Client: The target is a bacterial YlxR domain-containing protein. Where does this antibody Fv sit on it?

Target sequence: MAPERTCIGCRQRAPVVDLARISWSDTAAAPVLDIRGSGRGAWLHIDTDCAALTGPEALSRALRRPVDRAQADNLLAGWPTMVVRRPSSKG

Starting Fv: VH: EVQLVQSGAEVKKPGASVKVSCKASGYLDRKYSFHWVRQAPGQGLEWIGGIILRYNKTVYRRKFQGRVTMTADTSTSTVYMELSSLRSEDTAVYYCARGISSGAFDVWGQGTLVTVSS VL: DVQVTQSPSSLSASVGDRVTITCRSSQSLSFGGSLQLLSWYLHKPGKAPQLLIYEASNRASGVPDRFSGSGSGTDFTLTISSLQPEDFATYYCMQSFKFPYTFGQGTKVEIK

Predicted structure:
């Protein structure tokens, strides 16, 4: 059974393979993508809809750190995506 | 190809509500989102809100929060927008649109004129 | 909210002219390193808007190749390489990086 986490964007549980992990970086003083991390962190779907739902409040709550708009926007600018497109499910 | 067909024009008095329907010619594929955009006379396009079917989430522009409700009925392949407490400023053509994964609107309904007058 | 601003607000051009419309965003629209969450629409009176360009540079199905989009980050351009009589319309850019989605104010293209 694949592990699941709650997406901070849509607030639904999903398999971790559909999500990317966010953690706080003390070095950057900001939230960062942490693809190798395990354990506690914030999780967000690798798609634009959940990213568009996500803001500084959700990140601050999940990371227990103050996150401002610029930090949230910088994180999402580098957010992983299905770069080309989602494969059609009607194939 | 999908087509979006909207309900007909409406004339309403201030204070009333209007519910506009938007029927998809196939089923409501959950990988898409559905949005409502309006154009008042002499104005540009204004996004009102949308439904993200995959996550069963609705999002509204702040100025409409509290006056708008968007719903989807999968059994009839229809999405709805209801706007209450109508004012003359709500007179506009209302469009439904389908959003692809990047948020672009690739299919549009024909538009529904809502006129609010005494 | 993310603001997008178009330039010019209107223009007049002749059939065959090259037309360029710009859209500037108050913040970067880059998502996932390279995906640009900006789209362009054509809107004629009495008709539904029509998607021309998605993800800044991809033509939608059925859109003539005289339409092209370019740009990244905050600055985006729609180009019509050889204006045709049917291209008389108002053009809008829209950002989909963050809710609420927002449109530019529109650029009205008039054929002389």
């Amino acid at each position: 059974m694949a592990p699941e986490r709650t997406c901070i964007g849509c607030r639904q549980r999903a398999p971790v393979v559909d999500l990317a992990r966010i953690s706080w970086s003390d070095t950057a003083a900001a939230p960062v993508l942490d693809i190798r991390g395990s354990g506690r962190g914030a999780w967000l779907h690798i798609d634009t809809d959940c990213a568009a739902l996500t803001g500084p409040e959700a990140l601050s709550r999940a990371l227990r750190r103050p996150v401002d708009r610029a930090q949230a926007d910088n994180l999402l600018a580098g957010w992983p995506t299905m770069v080309v497109r989602r494969p059609s499910s009607k194939g | 190809e999908v087509q979006l067909v909207q309900s007909g024009a409406e004339v309403k008095k201030p204070g009333a509500s209007v519910k506009v329907s938007c029927k998809a010619s196939g089923y409501l594929d959950r990988k898409y989102s559905f949005h409502w955009v309006r154009q008042a006379p002499g104005q540009g396009l204004e996004w009102i809100g949308g439904i993200i079917l995959r996550y069963n989430k609705t999002v509204y522009r702040r100025k409409f929060q509290g006056r708008v409700t968007m719903t989807a009925d999968t059994s009839t392949s229809t999405v709805y927008m209801e706007l209450s407490s109508l004012r003359s400023e709500d007179t506009a053509v209302y469009y439904c649109a389908r959003g692809i994964s990047s948020g672009a609107f690739d299919v549009w309904g024909q538009g529904t004129l809502v006129t609010v007058s005494s | 909210d993310v603001q997008v601003t178009q330039s010019p607000s209107s223009l007049s051009a002749s059939v065959g002219d090259r037309v360029t419309i710009t859209c500037r965003s108050s913040q970067s629209l880059s998502f996932g390193g390279s995906l640009q969450l900006l789209s362009w629409y054509l809107h004629k009176p009495g008709k539904a808007p029509q998607l021309l360009i998605y993800e800044a540079s991809n033509r939608a199905s059925g859109v003539p190749d005289r339409f092209s989009g370019s740009g990244s980050g905050t600055d985006f351009t729609l180009t019509i390489s050889s204006l045709q009589p049917e291209d008389f319309a108002t053009y809008y850019c829209m950002q989909s990086f963050k809710f609420p989605y927002t449109f530019g104010q529109g650029t009205k293209v008039e054929i002389k």

Consultant: The site spans two helical stretches and neighbouring loops and strands, mixing small hydrophobic residues with charged ones. All structures and binding effects here are computed predictions, not measurements. Numbering is sequential along each chain. Binder residues are marked VH or VL, and unmarked ones are the target's. Each variant is made from, and compared with, the best design so far, the incumbent.

Client: What does VL Gly32 to Thr do?

Consultant: Predicted affinity is far lower. This CDR-L1 glycine makes backbone-to-backbone hydrogen bonds with target Ala77 and Trp79, whereas the variant has no reliable placement. A branched side chain probably obstructs that close approach or disfavours the loop's shape.

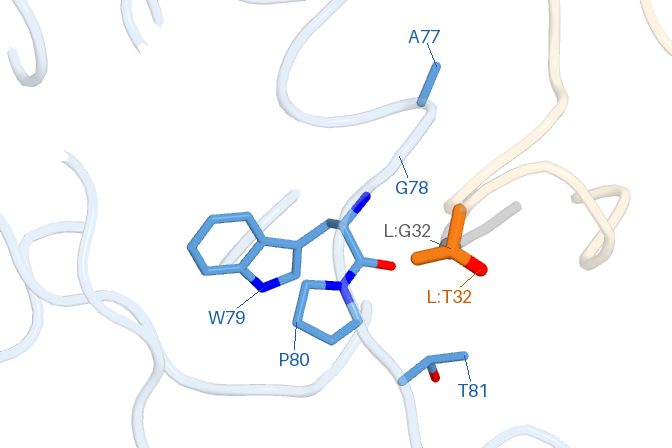
VL Gly32 to Thr is overlaid on the earlier pose, with the old residue gray, the new one orange and target Ala77 through Thr81 blue. These views use one predicted model apiece and draw its polar contacts as dashes; the discussion ignores those that don't recur across predictions.

Client: And VH Tyr55 to Leu with VL Gly32 to Tyr?

Consultant: The pair has much lower predicted affinity. In CDR-H2, VH Tyr55 rests against target Cys10, His45, Asp47 and Cys50 and hydrogen-bonds to Asp47. Leucine lacks both ring and hydroxyl, but the glycine is also gone, and no dependable structure separates the effects.

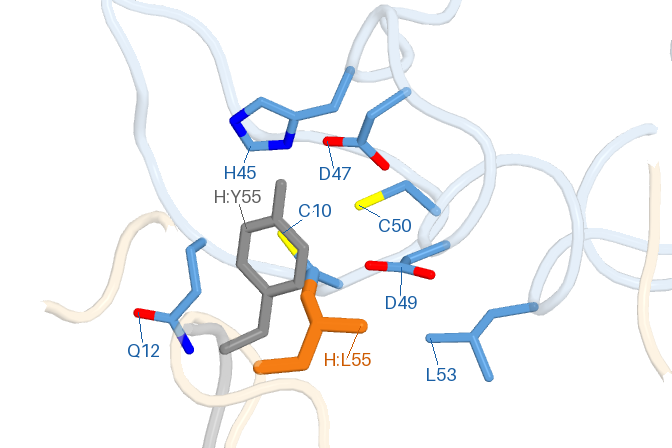
VH Tyr55 to Leu is shown near target Cys10, His45, Asp47 and Cys50.

Client: What about VL Leu37 to Val with VL Phe99 to Tyr?

Consultant: Predicted affinity ends up far lower. The CDR-L1 leucine contacts target Thr48, and the CDR-L3 phenylalanine covers Ala52 and Leu53. The new arrangement is uncertain: valine may fall short, or the added hydroxyl may suit that nonpolar patch poorly.

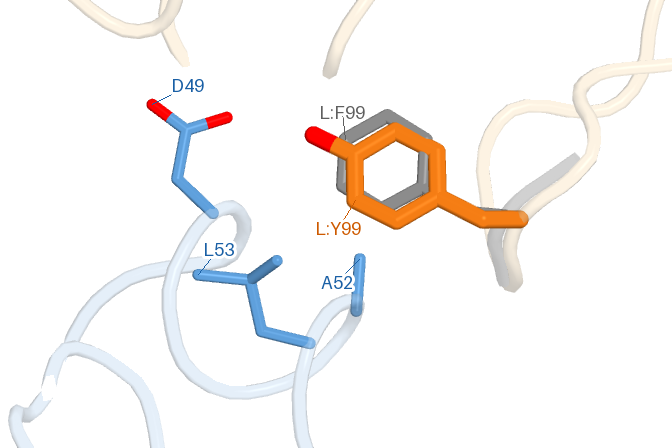
VL Phe99 to Tyr is overlaid on the earlier pose beside target Asp49, Ala52 and Leu53.

Client: How do VL Phe31 to Leu, VL Gly32 to Asn and VL Phe97 to Leu fare?

Consultant: They lower predicted affinity. VL Phe31 lies against target Asp47, Thr48, Ala51, Trp79 and Thr81, while VL Phe97 meets Leu76. Leucines offer less surface and asparagine may disturb the loop, but the new contacts cannot be trusted, and no substitution can be singled out.

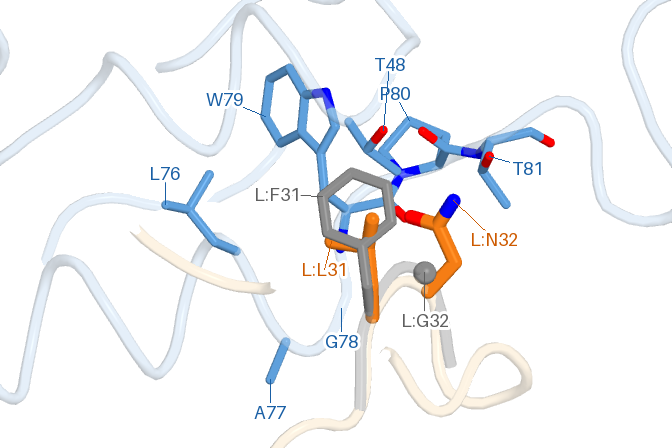
VL Phe31 to Leu and VL Gly32 to Asn are overlaid on the earlier pose near target Thr48, Ala77 and Trp79.

Client: What happens with VH Arg54 to Glu?

Consultant: Predicted affinity is much lower. The CDR-H2 arginine forms a salt bridge with target Asp47. The variant has no convincing placement, but reversing the charge plausibly turns attraction into repulsion.

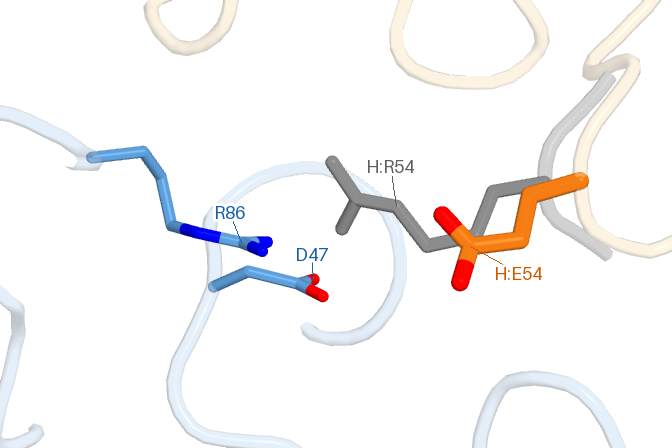
VH Arg54 to Glu is overlaid on the earlier pose with target Asp47 and Arg86.

Client: And VL Gly32 to Ile, VL Leu35 to Trp and VL Phe97 to Pro?

Consultant: Far lower predicted affinity results, with no settled binding mode. Isoleucine threatens the glycine's backbone bonds, tryptophan adds bulk where leucine only grazes target Thr48, and proline removes the ring against Leu76. Any of these could contribute.

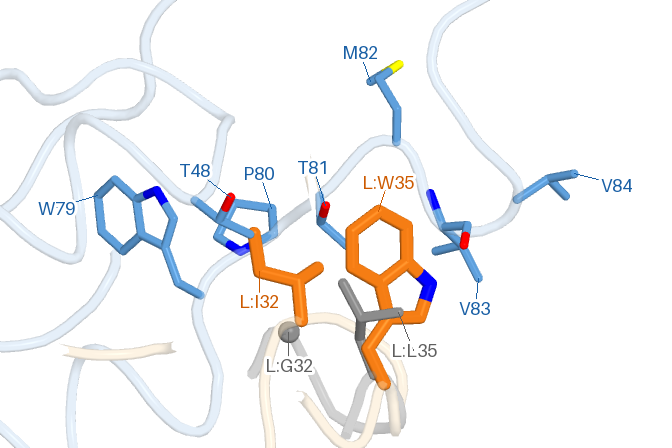
VL Gly32 to Ile and VL Leu35 to Trp are overlaid on the earlier pose near target Thr48 and Trp79 through Val84.

Client: What about VH Asp29 to Gln with VL Phe31 to Met?

Consultant: Predicted affinity is higher, and this variant becomes the incumbent. Methionine keeps contact with target Thr48, Ala51 and Thr81 but gives up Asp47 and Trp79. VH position 29, in CDR-H1, has no consistent target contact before or after. A flexible side chain might fit more easily, or shedding negative charge might suit a site bearing aspartates, but the contacts do not explain the gain.

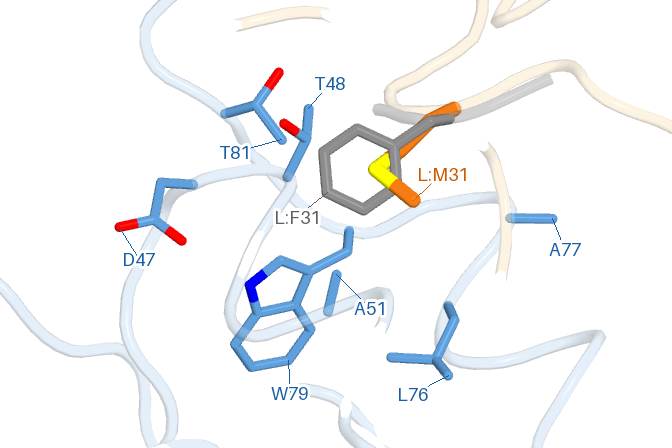
VL Phe31 to Met is shown among target Asp47, Thr48, Ala51, Trp79 and Thr81.

Client: From there, what do VH Lys57 to Thr, VL Gly32 to Thr and VL Leu35 to Ile do?

Consultant: They leave predicted affinity far lower. In the incumbent, the lysine leans on target Leu53 and the leucine brushes Thr48, Thr81 and Val83. The new contacts are unclear, though the glycine substitution, already damaging alone, may be explanation enough.

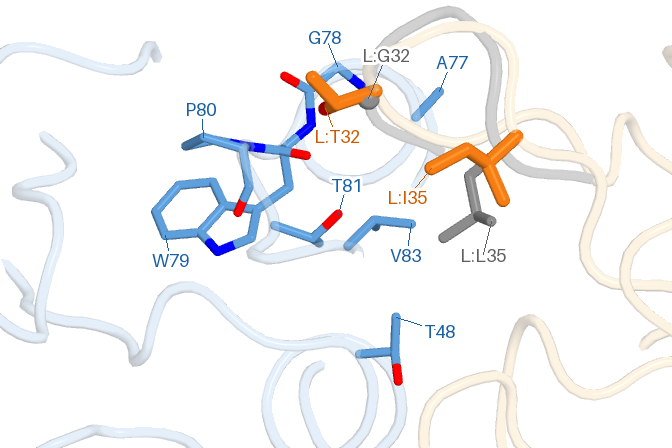
VL Gly32 to Thr and VL Leu35 to Ile are overlaid on the earlier pose near target Thr48, Ala77, Trp79 and Val83.

Client: And VH Tyr55 to Phe with VL Gly32 to Arg?

Consultant: Predicted affinity is much lower. Phenylalanine keeps the ring but lacks a hydroxyl to offer target Asp47, while arginine puts a long side chain where the two backbones meet. Either could matter, and the variant's position is too uncertain to say which.

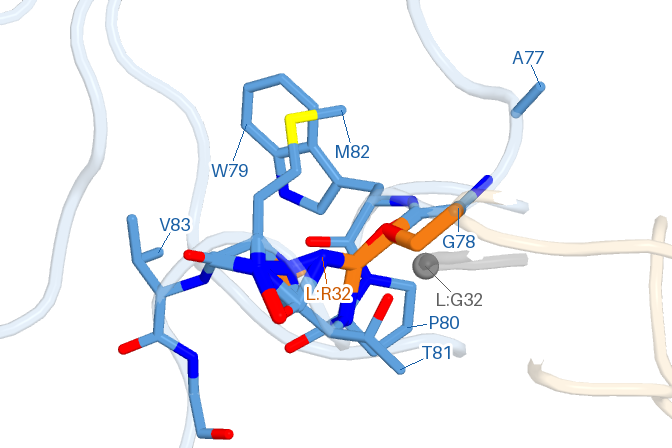
VL Gly32 to Arg is shown beside target Ala77 through Val84.

Client: How about VL Gly32 to Pro with VL Lys98 to Ala?

Consultant: This gives far lower predicted affinity and no reliable complex. Proline restricts the backbone and has no amide hydrogen to donate, which probably disrupts pairing with target Ala77 and Trp79. Alanine also removes the CDR-L3 lysine's salt bridge to Asp73.

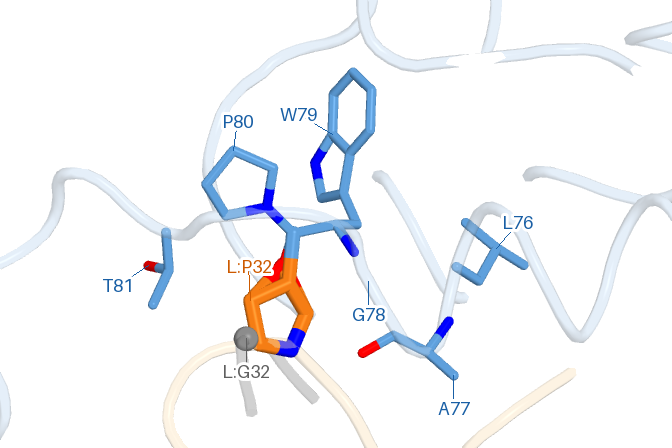
VL Gly32 to Pro is shown beside target Leu76 through Thr81.

Client: What comes of VL Gly33 to Trp with VL Lys98 to Val?

Consultant: Again, predicted affinity is far lower. VL Gly33 only skims target Ala77, yet tryptophan may crowd the loop. Valine removes a positive charge near Arg69 but cannot bond with Asp73. Without a credible structure, both explanations are tentative.

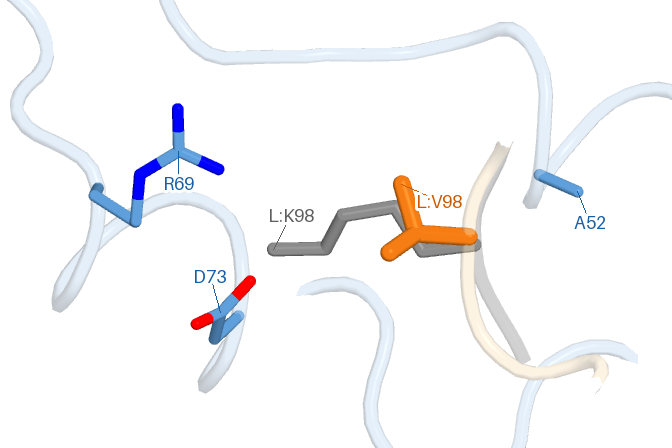
VL Lys98 to Val is shown with target Ala52, Arg69 and Asp73.

Client: And VL Lys98 to Tyr?

Consultant: Higher predicted affinity makes this the new incumbent. Lysine pairs with target Asp73 but sits near the positive Arg69. Tyrosine hydrogen-bonds to Asp73 and lays its ring against Ala52 and Leu76, so it probably adds packing while relieving repulsion. Elsewhere, the VH Arg54 salt bridge to Asp47 and the VL Gly33 backbone bond to Ala77, both present at the start, return, while VL Phe97 loses a contact with Ala77.

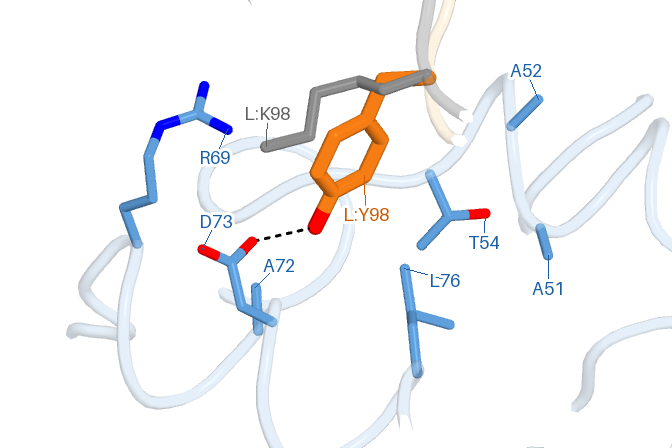
VL Lys98 to Tyr is shown among target Ala52, Arg69, Asp73 and Leu76.

Client: What about VH Tyr55 to Phe, VH Asp106 to Ala and VL Tyr98 to Gln?

Consultant: Together they make predicted affinity much lower. They remove the hydroxyl available to target Asp47, shorten a CDR-H3 residue touching Pro87 and Ser88, and take the ring away from Ala52 and Leu76. The resulting interface is unresolved, and the loss cannot be apportioned.

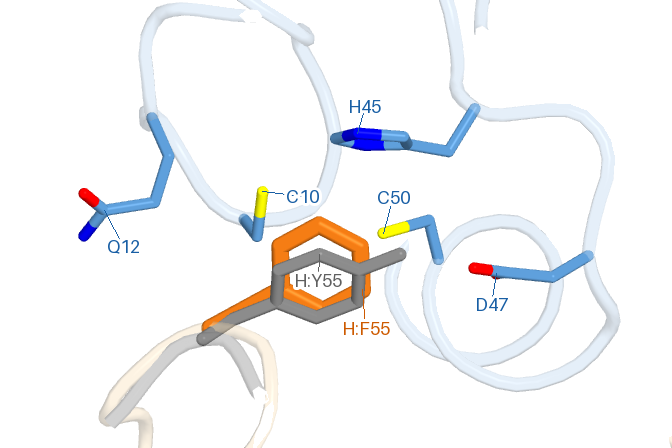
VH Tyr55 to Phe is overlaid on the earlier pose near target Cys10, Gln12, His45, Asp47 and Cys50.

Client: And VH Ser102 to Asn, VL Phe97 to Ser and VL Tyr98 to Lys?

Consultant: Predicted affinity is far lower, with no clear placement. VH Ser102 has only glancing contact with target Thr48 and Val83, whereas both VL rings press against Leu76. Earlier incumbents dock with that lysine, so its return is unlikely to be the whole cause; stripping both rings from Leu76 may matter more.

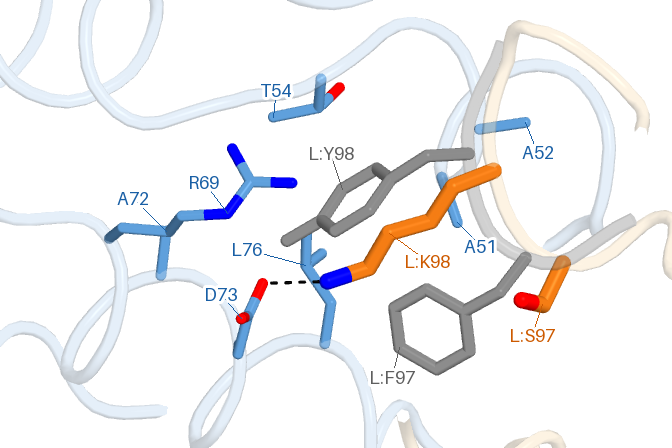
VL Tyr98 to Lys and VL Phe97 to Ser are shown near target Ala52, Arg69, Asp73 and Leu76.

Client: How does VH Tyr32 to Asn with VH Ile52 to Asn fare?

Consultant: Its predicted affinity is much lower. VH Tyr32 has no persistent target contact, but VH Ile52 sits against Asp49 and Leu53. A polar amide probably replaces that packing poorly, though the new geometry is uncertain and an effect on CDR-H1 remains possible.

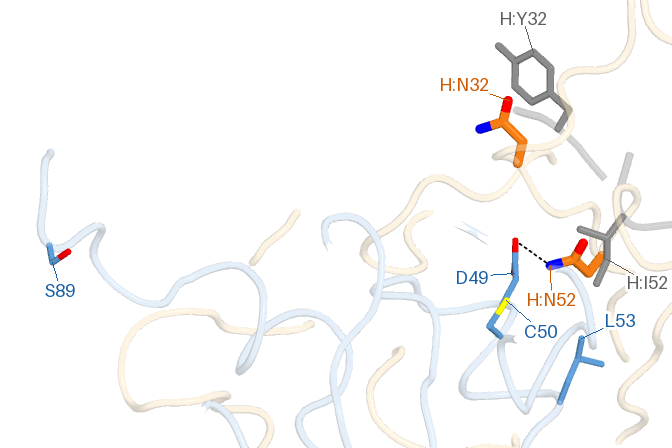
VH Ile52 to Asn and VH Tyr32 to Asn are shown with target Asp49, Cys50, Leu53 and Ser89.

Client: What about VH Tyr32 to Asp with VL Tyr98 to Arg?

Consultant: Predicted affinity is lower. The aspartate gains a salt bridge to target Arg86, and the arginine forms one with Asp73. However, that arginine also lies against the like-charged Arg69, the ring contacts with Ala52 and Leu76 disappear, and VL Tyr54 loses contact with Pro87. These costs appear to outweigh the new charge pairs.

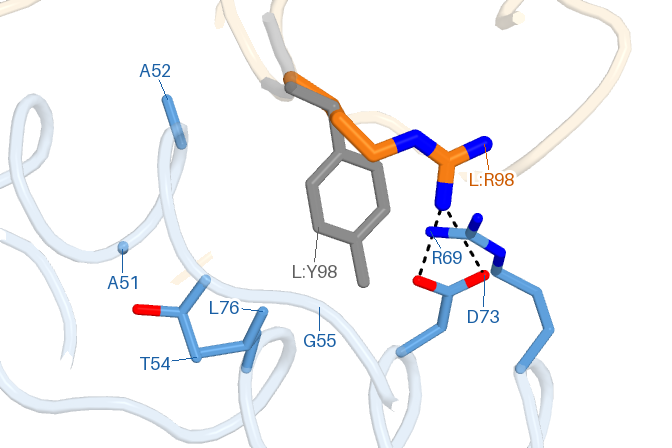
VL Tyr98 to Arg is shown among target Ala52, Arg69, Asp73 and Leu76.

Client: And VH Arg30 to Thr, VL Ser30 to Leu and VL Met31 to Phe?

Consultant: Predicted affinity is higher, and all three are kept. Leucine settles against target Ala77, which serine hardly reaches. The incumbent's methionine contacts Ala51 and Thr81; phenylalanine adds Thr48, Leu76 and Trp79. VH position 30 makes no stable contact either way. VL Gln27 regains a hydrogen bond to Asp73, VL Gly32 switches a backbone bond from Trp79 to Leu76, and VL Tyr54 loses contact with Pro87. Broader hydrophobic packing is a plausible cause, though no substitution is isolated.

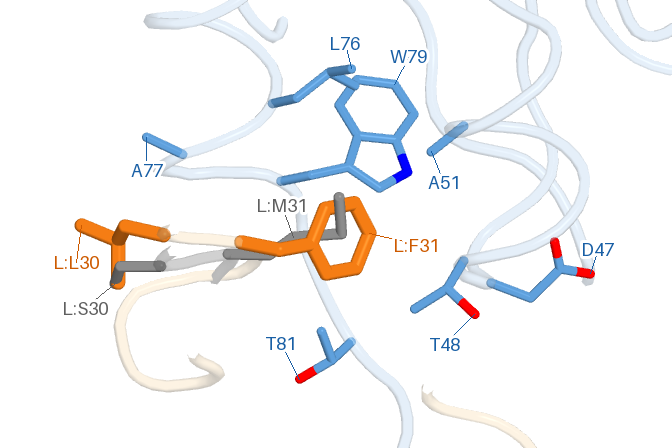
VL Met31 to Phe and VL Ser30 to Leu are shown near target Thr48, Ala51, Leu76, Ala77 and Trp79.

Client: Which design ranks best overall?

Consultant: That last variant, with far higher predicted affinity than the start and a moderately confident modelled interface. It carries VH Asp29 to Gln, VH Arg30 to Thr, VL Ser30 to Leu and VL Lys98 to Tyr, with VL Phe31 back in place.

Final Fv: VH: EVQLVQSGAEVKKPGASVKVSCKASGYLQTKYSFHWVRQAPGQGLEWIGGIILRYNKTVYRRKFQGRVTMTADTSTSTVYMELSSLRSEDTAVYYCARGISSGAFDVWGQGTLVTVSS VL: DVQVTQSPSSLSASVGDRVTITCRSSQSLLFGGSLQLLSWYLHKPGKAPQLLIYEASNRASGVPDRFSGSGSGTDFTLTISSLQPEDFATYYCMQSFYFPYTFGQGTKVEIK

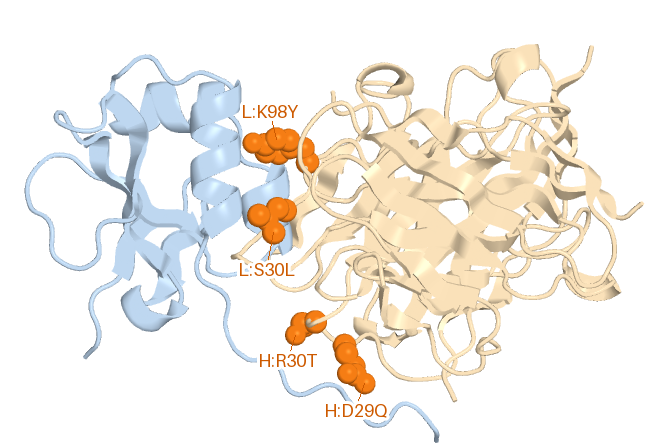
The final complex shows the target in pale blue and the binder in pale orange, with side chains that differ from the start as orange spheres.

Client: So what does this target want from a binder?

Consultant: The predictions favor a CDR-L1 whose backbone pairs with the target around Ala77, through VL Gly32 and VL Gly33, with hydrophobic residues nearby at VL positions 30, 31 and 37. Both methionine and phenylalanine appear at VL position 31 in improved variants. In CDR-L3, they favor aromatic rings over target Ala52, Leu53 and Leu76, especially a neutral VL Tyr98 that bonds with Asp73 without repelling Arg69. In CDR-H2, they favor hydrophobic VH Ile52, with the ring and hydroxyl of VH Tyr55 and positive VH Arg54 near Asp47, although the arginine's salt bridge is absent from the final model.

The clearest things to avoid are replacing VL Gly32 and putting an acid at VH position 54. A positive charge at VL position 98 ranks below tyrosine. Shrinking the hydrophobic contacts or making them polar also looks unfavorable, though that evidence comes from combined substitutions.